# Side-chain swaps in a nanobody against a bacterial heavy metal transporter

The target is a bacterial heavy metal transporter, or possibly one domain of it.

Target sequence: MNTLKFDISGMTCGGCTGSVQRTLKKIDGVSHAEVTLNPGVATVVTDPARVSPAQIELAITSLGYPAKARPADQGQ

Starting nanobody: QLQLVESGGGLVQPGGSLRLSCAASGFTDSIYGEAWVRQPHGKGLEYIATITYEGGRTYYSDSVKGRFTISRDNAKNTLYLQMNSLKPEDTAMYYCARLVLEDGKLRSYKGQGTQVTVSS

Modelled complex:
């Protein structure tokens, strides 16, 4: 299991974060997802054999909120 | 069987144009979204253009905004990427991706890709 973080822009309220969180939990290979506001960040626990960071970016961006994966294992 | 097949790649000079196609077959479930994703040699995947199926909204990364256009022909079940003003930095393997809702789960599918090389 890998924990990935995504920077999300365009979210303005708690309803937006709820929609993103619900969508992420539907993704095959995602076991946990939490989405915050200010800053907009998704924290996603994944099975890397079943889902990639790009697929998660697609799902969030498809809701209208541009998303970009943070590099894994970087101390920055 | 579910398939996405990209075509239309090739070698082109800087400033040139290409049109990529992605033919989809075997999909019977609801489509959540479609995208073009690219991978430069030795680098990670970068999604570059997304089209939402409901409502027809488009989104582009800053690296391609204003130069690339995503579109869909529903009658042909085909996704397109019009690439204009191509730069050497656009050289990559290009994949189409489809996000579908299957039995309450979102699943993604990606084709085998088509190579685009922009070189003088």
């Amino acid at each position: 299991m890998n924990t990935l973080k995504f920077d999300i822009s365009g979210m303005t309220c708690g309803g937006c974060t709820g929609s993103v969180q619900r969508t992420l939990k539907k993704i095959d290979g995602v076991s946990h997802a939490e989405v915050t506001l200010n800053p907009g960040v998704a924290t996603v626990v994944t099975d890397p054999a079943r889902v990639s960071p790009a697929q998660i970016e697609l799902a969030i961006t498809s809701l209208g909120y541009p998303a970009k994966a943070r590099p894994a294992d970087q101390g920055q | 069987q579910l398939q996405l097949v990209e075509s239309g790649g090739g070698l082109v000079q800087p400033g040139g144009s290409l049109r990529l196609s992605c033919a989809a077959s075997g999909f019977t479930d609801s489509i959540y979204g479609e995208a073009w994703v690219r991978q430069p040699h030795g680098k990670g995947l970068e999604y570059i253009a997304t089209i939402t199926y409901e409502g027809g909204r488009t989104y582009y990364s800053d690296s391609v905004k204003g130069r690339f256009t995503i579109s869909r022909d529903n009658a042909k079940n085909t996704l397109y990427l019009q690439m204009n003003s191509l730069k050497p930095e656009d050289t990559a393997m290009y994949y189409c991706a489809r996000l579908v809702l299957e039995d309450g789960k979102l699943r993604s599918y990606k084709g085998q890709g088509t190579q685009v090389t922009v070189s003088s």

The site spans two target helices and neighbouring residues. One helix carries Thr23 and Lys26 and leads into a loop with Ile27 and Asp28. The other runs from Ala54 to Leu63, followed by Gly64, Pro66 and the strand residue Lys68. Numbering is sequential along each chain, not an antibody scheme.

All structures and binding outcomes here are predictions, with no affinity measurements behind them. Each round is compared with the best design so far, the reference.

## Round 1: Y32L/R57L/Y59V/L106Q

Binder Tyr32 rests on target Leu63 and Tyr59 on Pro66, while Arg57 grazes the surface. Binder Leu106 lies against target Thr23, Lys26 and Ile27 and makes backbone hydrogen bonds there.

Predicted binding is reduced, so the start remains the reference. No reliable pose emerges. Shrinking two aromatics and making a packed leucine polar could each cost contact.

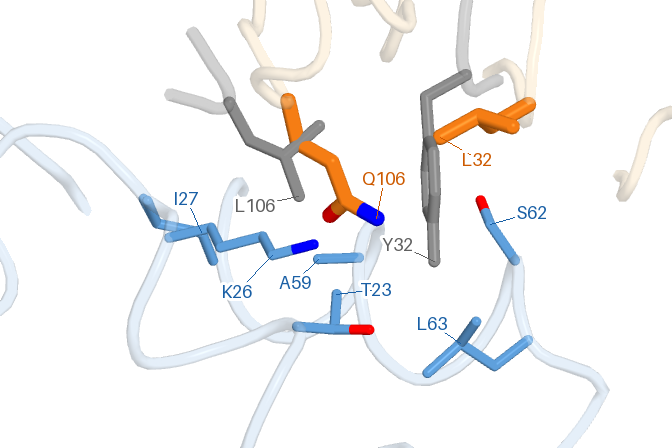
L106Q and Y32L near target Thr23, Lys26, Ile27 and Leu63, with old side chains gray, new ones orange and target residues blue. Dashes in these pictures mark polar contacts in a single prediction; a bond that most other predictions lack is treated as absent in the text.

## Round 2: A35L/L101W/G104D/K105E

Binder Ala35 just reaches target Leu58, and the other three residues brush target Lys26.

The variant underperforms in silico and is dropped. It cannot be placed with confidence, so crowding by the larger side chains at 35 or 101 is only a guess.

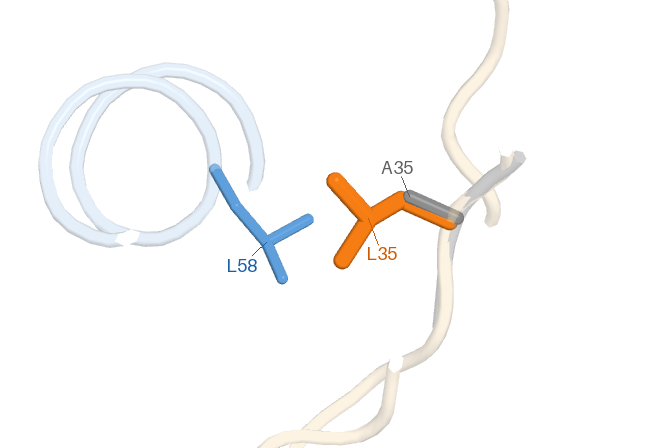
A35L beside target Leu58, with the variant laid onto the reference pose.

## Round 3: Y32I/D103G/G104D/K105R

Binder Tyr32 contacts target Leu63, Asp103 has no steady partner, and Gly104 and Lys105 skim target Lys26.

These swaps are expected to enhance affinity, and all four are kept. Ile32 now sits on target Ser62. Arg105 lies along target Lys26, hydrogen-bonds to the backbone of Lys26 and Ile27, and forms a salt bridge with Asp28. Arginine can engage more acceptors at once than lysine, a plausible source of the gain, though the swap is not tested alone.

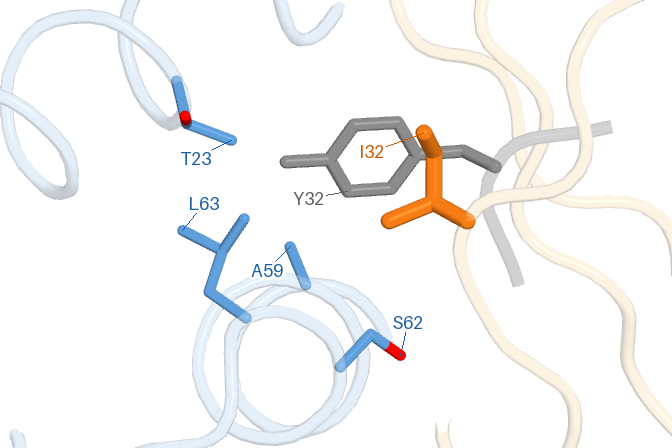
Y32I beside target Ser62 and Leu63.

## Round 4: G33N/R105W/R107N

Binder Gly33 lightly touches target Ser62. Arg105 holds the target backbone at Lys26 and Ile27, and both it and Arg107 pair with target Asp28.

Predicted binding falls sharply, and the reference stands. There is no trustworthy pose, but removing both positive partners of Asp28 is a likely cause.

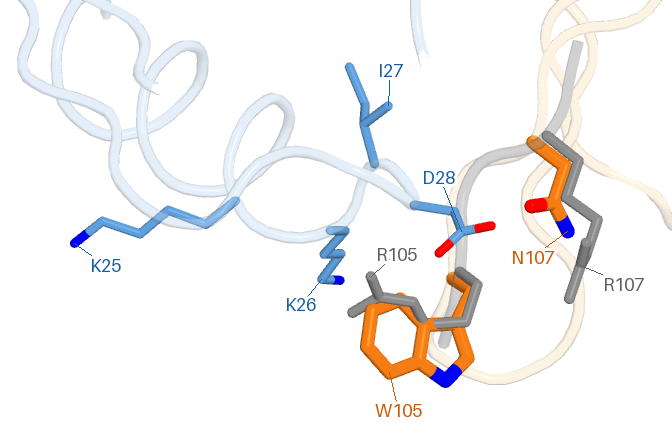
R105W and R107N near target Lys26, Ile27 and Asp28.

## Round 5: T52H/R105V/R107Y/S108G

Binder Thr52 rests on target Ser62, the two arginines pair with Asp28, and binder Ser108 hydrogen-bonds to target Gln55.

This set is expected to hurt badly and is discarded. The binding geometry is uncertain. Neither replacement for the arginines can form a salt bridge, and histidine may be too bulky at 52.

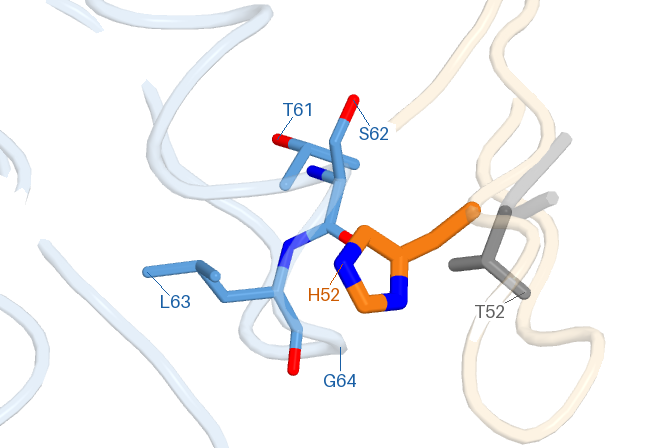
T52H near target Thr61 and Ser62, with the variant superposed on the reference pose.

## Round 6: I32P/E34R/A35V/R107Q

Binder Ile32 contacts target Ser62, Glu34 has no stable contact, Ala35 grazes target Leu58, and Arg107 pairs with Asp28.

The design underperforms by a wide margin and is set aside, without a dependable pose. Proline and a charge reversal may disturb the nanobody's own structure, while glutamine gives up a salt bridge.

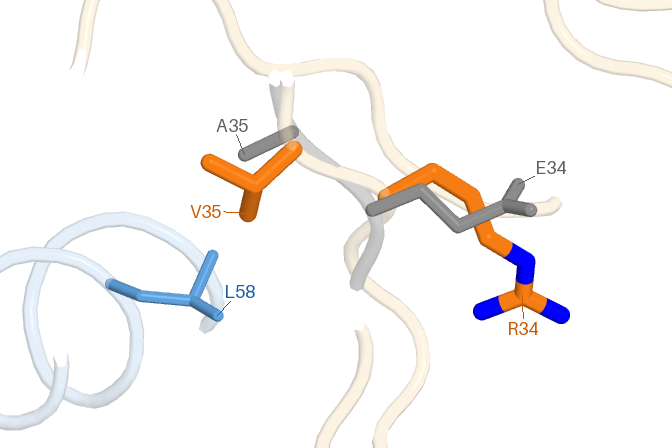
A35V and E34R near target Leu58, overlaid on the reference pose.

## Round 7: T50I/Y53A/S108I

Binder Thr50 lies against target Thr61, Tyr53 makes no lasting contact, and Ser108 hydrogen-bonds to target Gln55.

Predicted binding is improved, making this the reference. Ile50 touches target Leu58 and Thr61, and Ile108 covers Gln55 and Leu58, although binder Leu99 loses its Leu58 contact. Burying that leucine between nonpolar side chains probably outweighs the lost hydrogen bond.

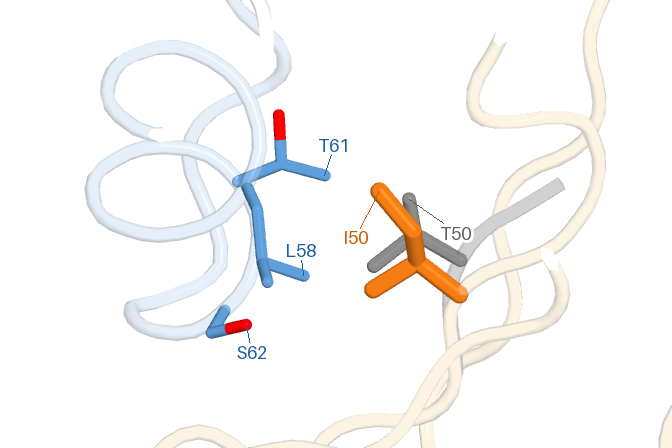
T50I with target Leu58, Thr61 and Ser62.

## Round 8: T52A/R105Y

Binder Thr52 sits on target Ser62, and Arg105 bonds to the target backbone at Lys26 and Ile27.

The pair is expected to reduce affinity and is not kept. Ala52 hardly reaches Ser62, and Tyr105 leans on target Asp28 without the backbone hydrogen bonds. Either loss could matter.

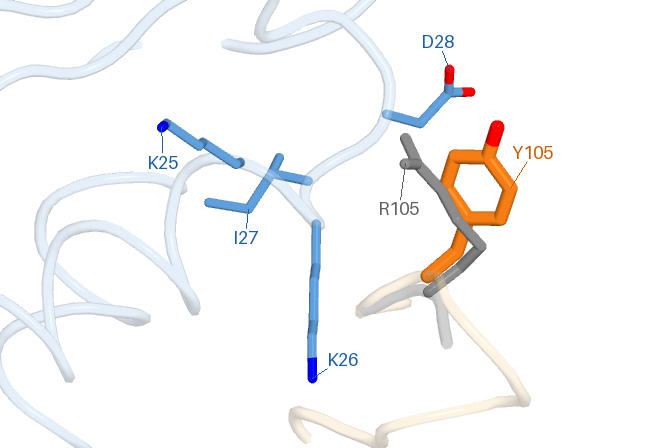
R105Y beside target Lys26, Ile27 and Asp28.

## Round 9: I50T/T52V/E54R

Binder Ile50 contacts target Leu58 and Thr61, Thr52 meets Ser62, and Glu54 has no consistent partner.

This variant outperforms the reference in silico and replaces it. The restored Thr50 touches target Thr61 and Ser62, Val52 keeps the Ser62 contact, and binder Ala35 now settles against Leu58. Arg54 finds no steady contact. The contacts do not clearly explain the gain, but isoleucine at 50 appears dispensable.

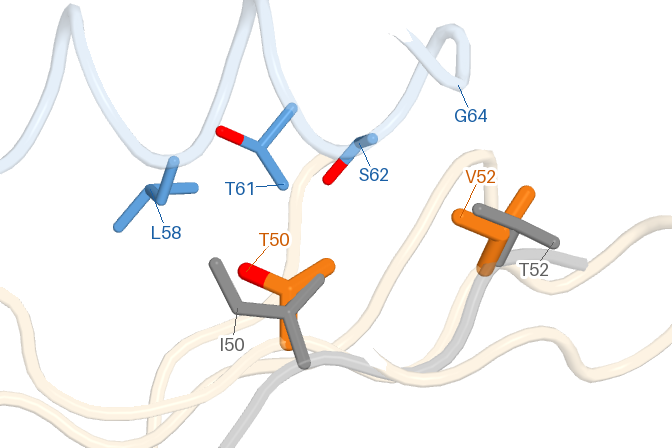
I50T and T52V near target Leu58, Thr61 and Ser62.

## Round 10: G33Y/A35W

Binder Gly33 skims target Ser62, and Ala35 rests on target Leu58.

A large drop in predicted binding leaves the reference unchanged. No convincing pose is found. Two big aromatics probably cannot fit where such small residues face the helix.

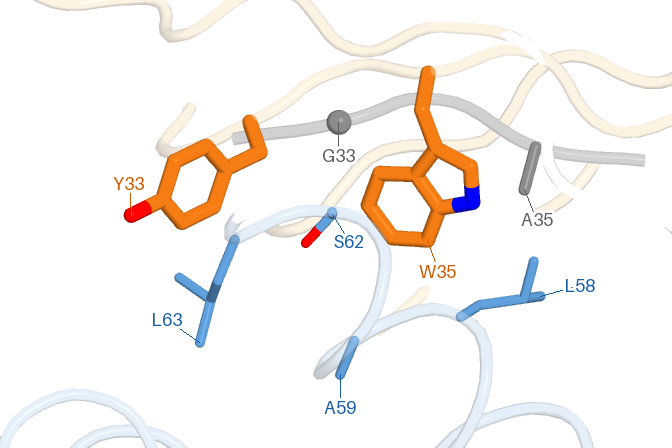
G33Y and A35W near target Leu58 and Ser62.

## Round 11: G55N/L101E

Neither binder Gly55 nor Leu101 touches the target consistently in the reference.

The swaps are expected to help, and both carry forward. Asn55 makes no steady contact, Glu101 just reaches target Lys26, and binder Asp62 gains a salt bridge with target Lys68. Better charge matching may contribute, although the link to that separate bridge is unclear.

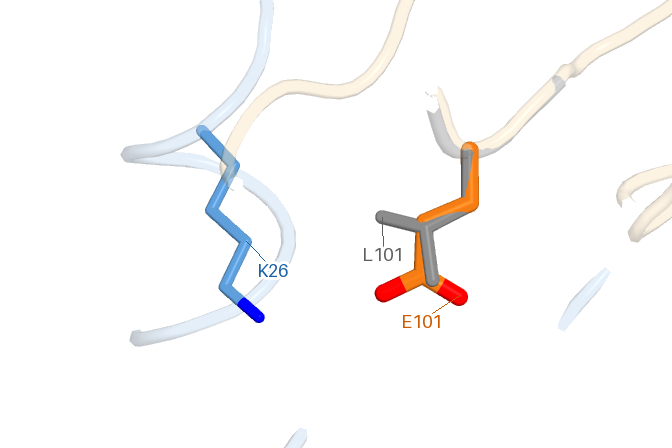
L101E beside target Lys26.

## Round 12: I32E/V52T/I108S

Binder Ile32 and Val52 both contact target Ser62, while Ile108 covers target Gln55 and Leu58.

Predicted binding is greatly reduced, so the reference stays. Glu32 nearly loses Ser62, Thr52 retains it, and Ser108 keeps only Gln55. The bridge to target Lys68 also disappears. Binder Leu99 regains Leu58 and Glu101 pairs with Lys26, but these apparently cannot offset making three nonpolar positions polar.

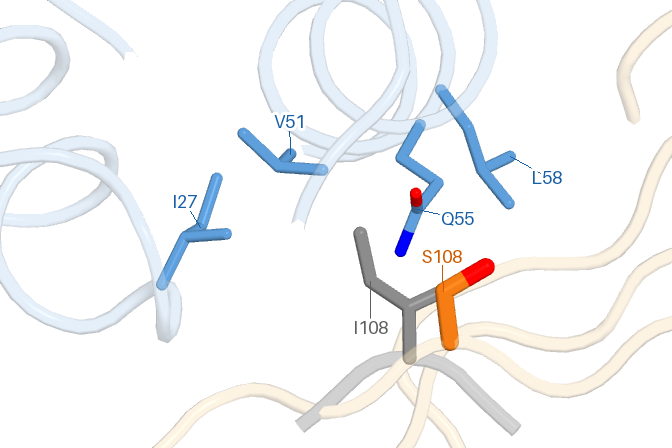
I108S near target Gln55 and Leu58.

## Round 13: L99G/R105A

Binder Leu99 lies on target Ala59, and Arg105 engages target Lys26 and Asp28.

The variant falls far behind in silico and is dropped. Gly99 only grazes Leu58 and Ala105 only grazes Lys26. Binder Glu101 again pairs with Lys26 while the Lys68 bridge is lost. Trimming both side chains likely removes support from both halves of the site.

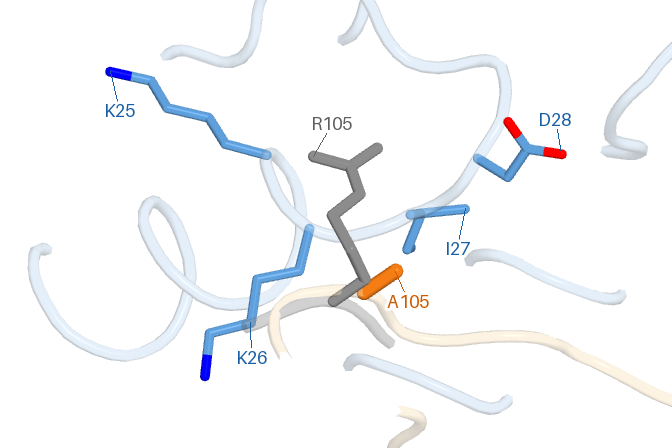
R105A with target Lys26, Ile27 and Asp28.

## Round 14: A35M/Y59I/D104E/L106M

Binder Ala35 meets target Leu58. Tyr59 spans target Thr61, Gly64 and Pro66 and hydrogen-bonds to the Gly64 backbone. Asp104 brushes target Lys26, and Leu106 fits against Thr23, Lys26 and Ile27.

These swaps are expected to reduce affinity substantially, and none is kept. Ile59 loses the hydrogen bond and Thr61, Met106 loses Ile27, and Glu104 changes little. Met35 touches more of the helix, but binder Tyr47 shifts from target Ala54, Glu57 and Leu58 to Thr61 and Pro66. Added bulk at 35 may be displacing the interface.

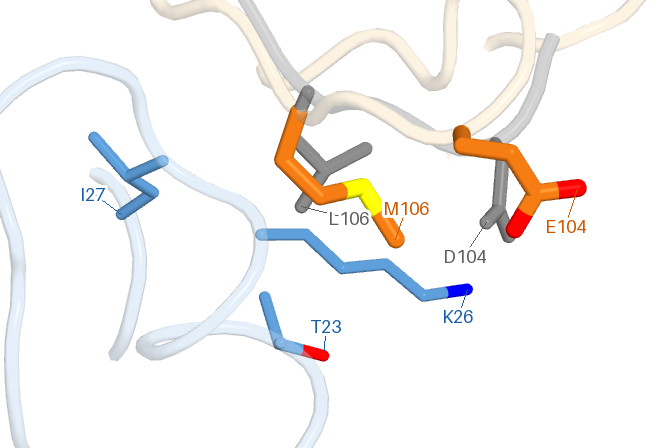
L106M and D104E near target Thr23, Lys26 and Ile27.

## Round 15: V52T/E101L/R105K/I108S

Binder Val52 contacts target Ser62, Glu101 skims Lys26, Arg105 holds Lys26 and Asp28, and Ile108 covers Gln55 and Leu58.

The design underperforms heavily in silico, and the reference holds. Thr52 and Leu101 keep similar contacts. Lys105 retains the charge but makes neither the salt bridge nor the backbone hydrogen bond, and Ser108 bonds to Gln55 but loses Leu58. This suggests that arginine's shape and isoleucine's nonpolar surface matter.

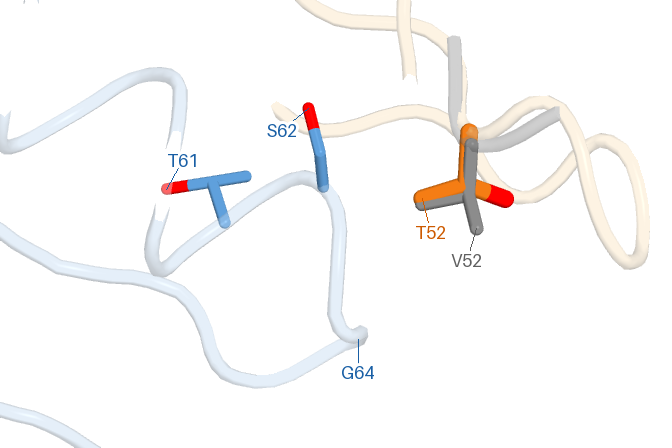
V52T beside target Thr61, Ser62 and Gly64.

## Round 16: I32T/Y59S/L106D/I108S

All four binder residues press against the target: Ile32 at Ser62, Tyr59 around Gly64, Leu106 around Ile27, and Ile108 at Gln55 and Leu58.

Predicted binding is much weaker, and the swaps are discarded. No reliable pose remains, plausibly because small or charged polar residues strip away packing across the site.

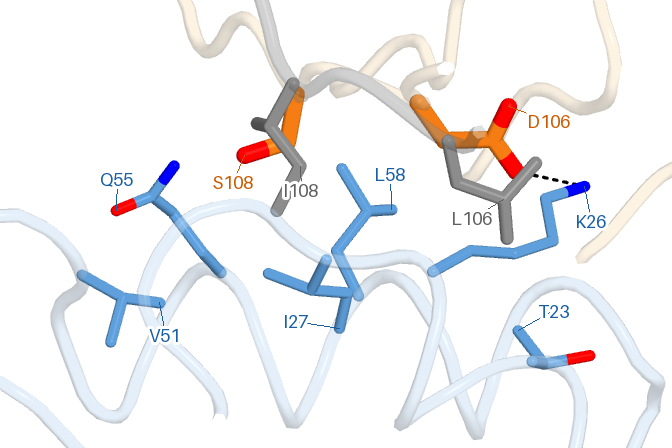
L106D and I108S near target Lys26, Ile27, Gln55 and Leu58.

## The final design and what this target wants

The best design comes from round 11, with predicted binding far better than the start. It carries Y32I/T52V/Y53A/E54R/G55N/L101E/D103G/G104D/K105R/S108I, and its interface is modelled with confidence.

Final sequence: QLQLVESGGGLVQPGGSLRLSCAASGFTDSIIGEAWVRQPHGKGLEYIATIVARNGRTYYSDSVKGRFTISRDNAKNTLYLQMNSLKPEDTAMYYCARLVEEGDRLRIYKGQGTQVTVSS

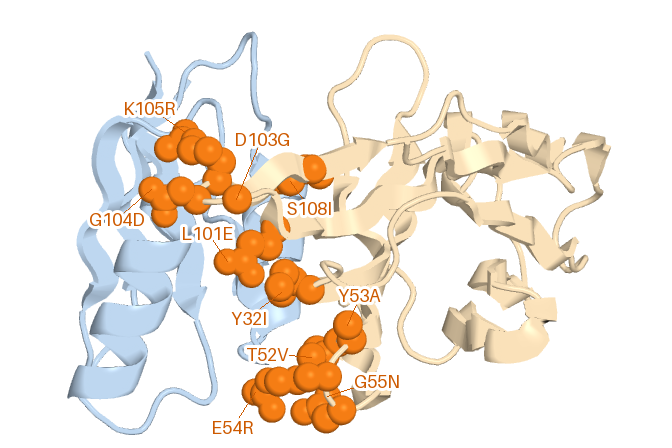
The final complex, with the target pale blue, the binder pale orange and side chains that differ from the start as orange spheres.

Every round combines swaps, so preferences at single positions are inferences. Around target Lys26 to Asp28, the predictions favor arginines at binder 105 and 107 to pair with Asp28. Between them, Leu106 supplies nonpolar packing and a backbone hydrogen bond.

Along the other helix they favor a snug, mostly nonpolar surface. Binder Ile108, Tyr47 and a small Ala35 surround target Leu58, and binder Leu99 covers Ala59. The compact, branched Ile32, Thr50 and Val52 meet target Ser62. Beyond the helix, binder Tyr59 offers a ring and a hydrogen bond around target Gly64 and Pro66, while binder Asp62 pairs with Lys68.

The predictions disfavor designs that replace either arginine (even with lysine at 105), enlarge 33 or 35, shrink Tyr59, or put polar side chains at 32, 106 or 108. Binder positions 53 to 55, 101, 103 and 104 make little direct contact and appear more open to change.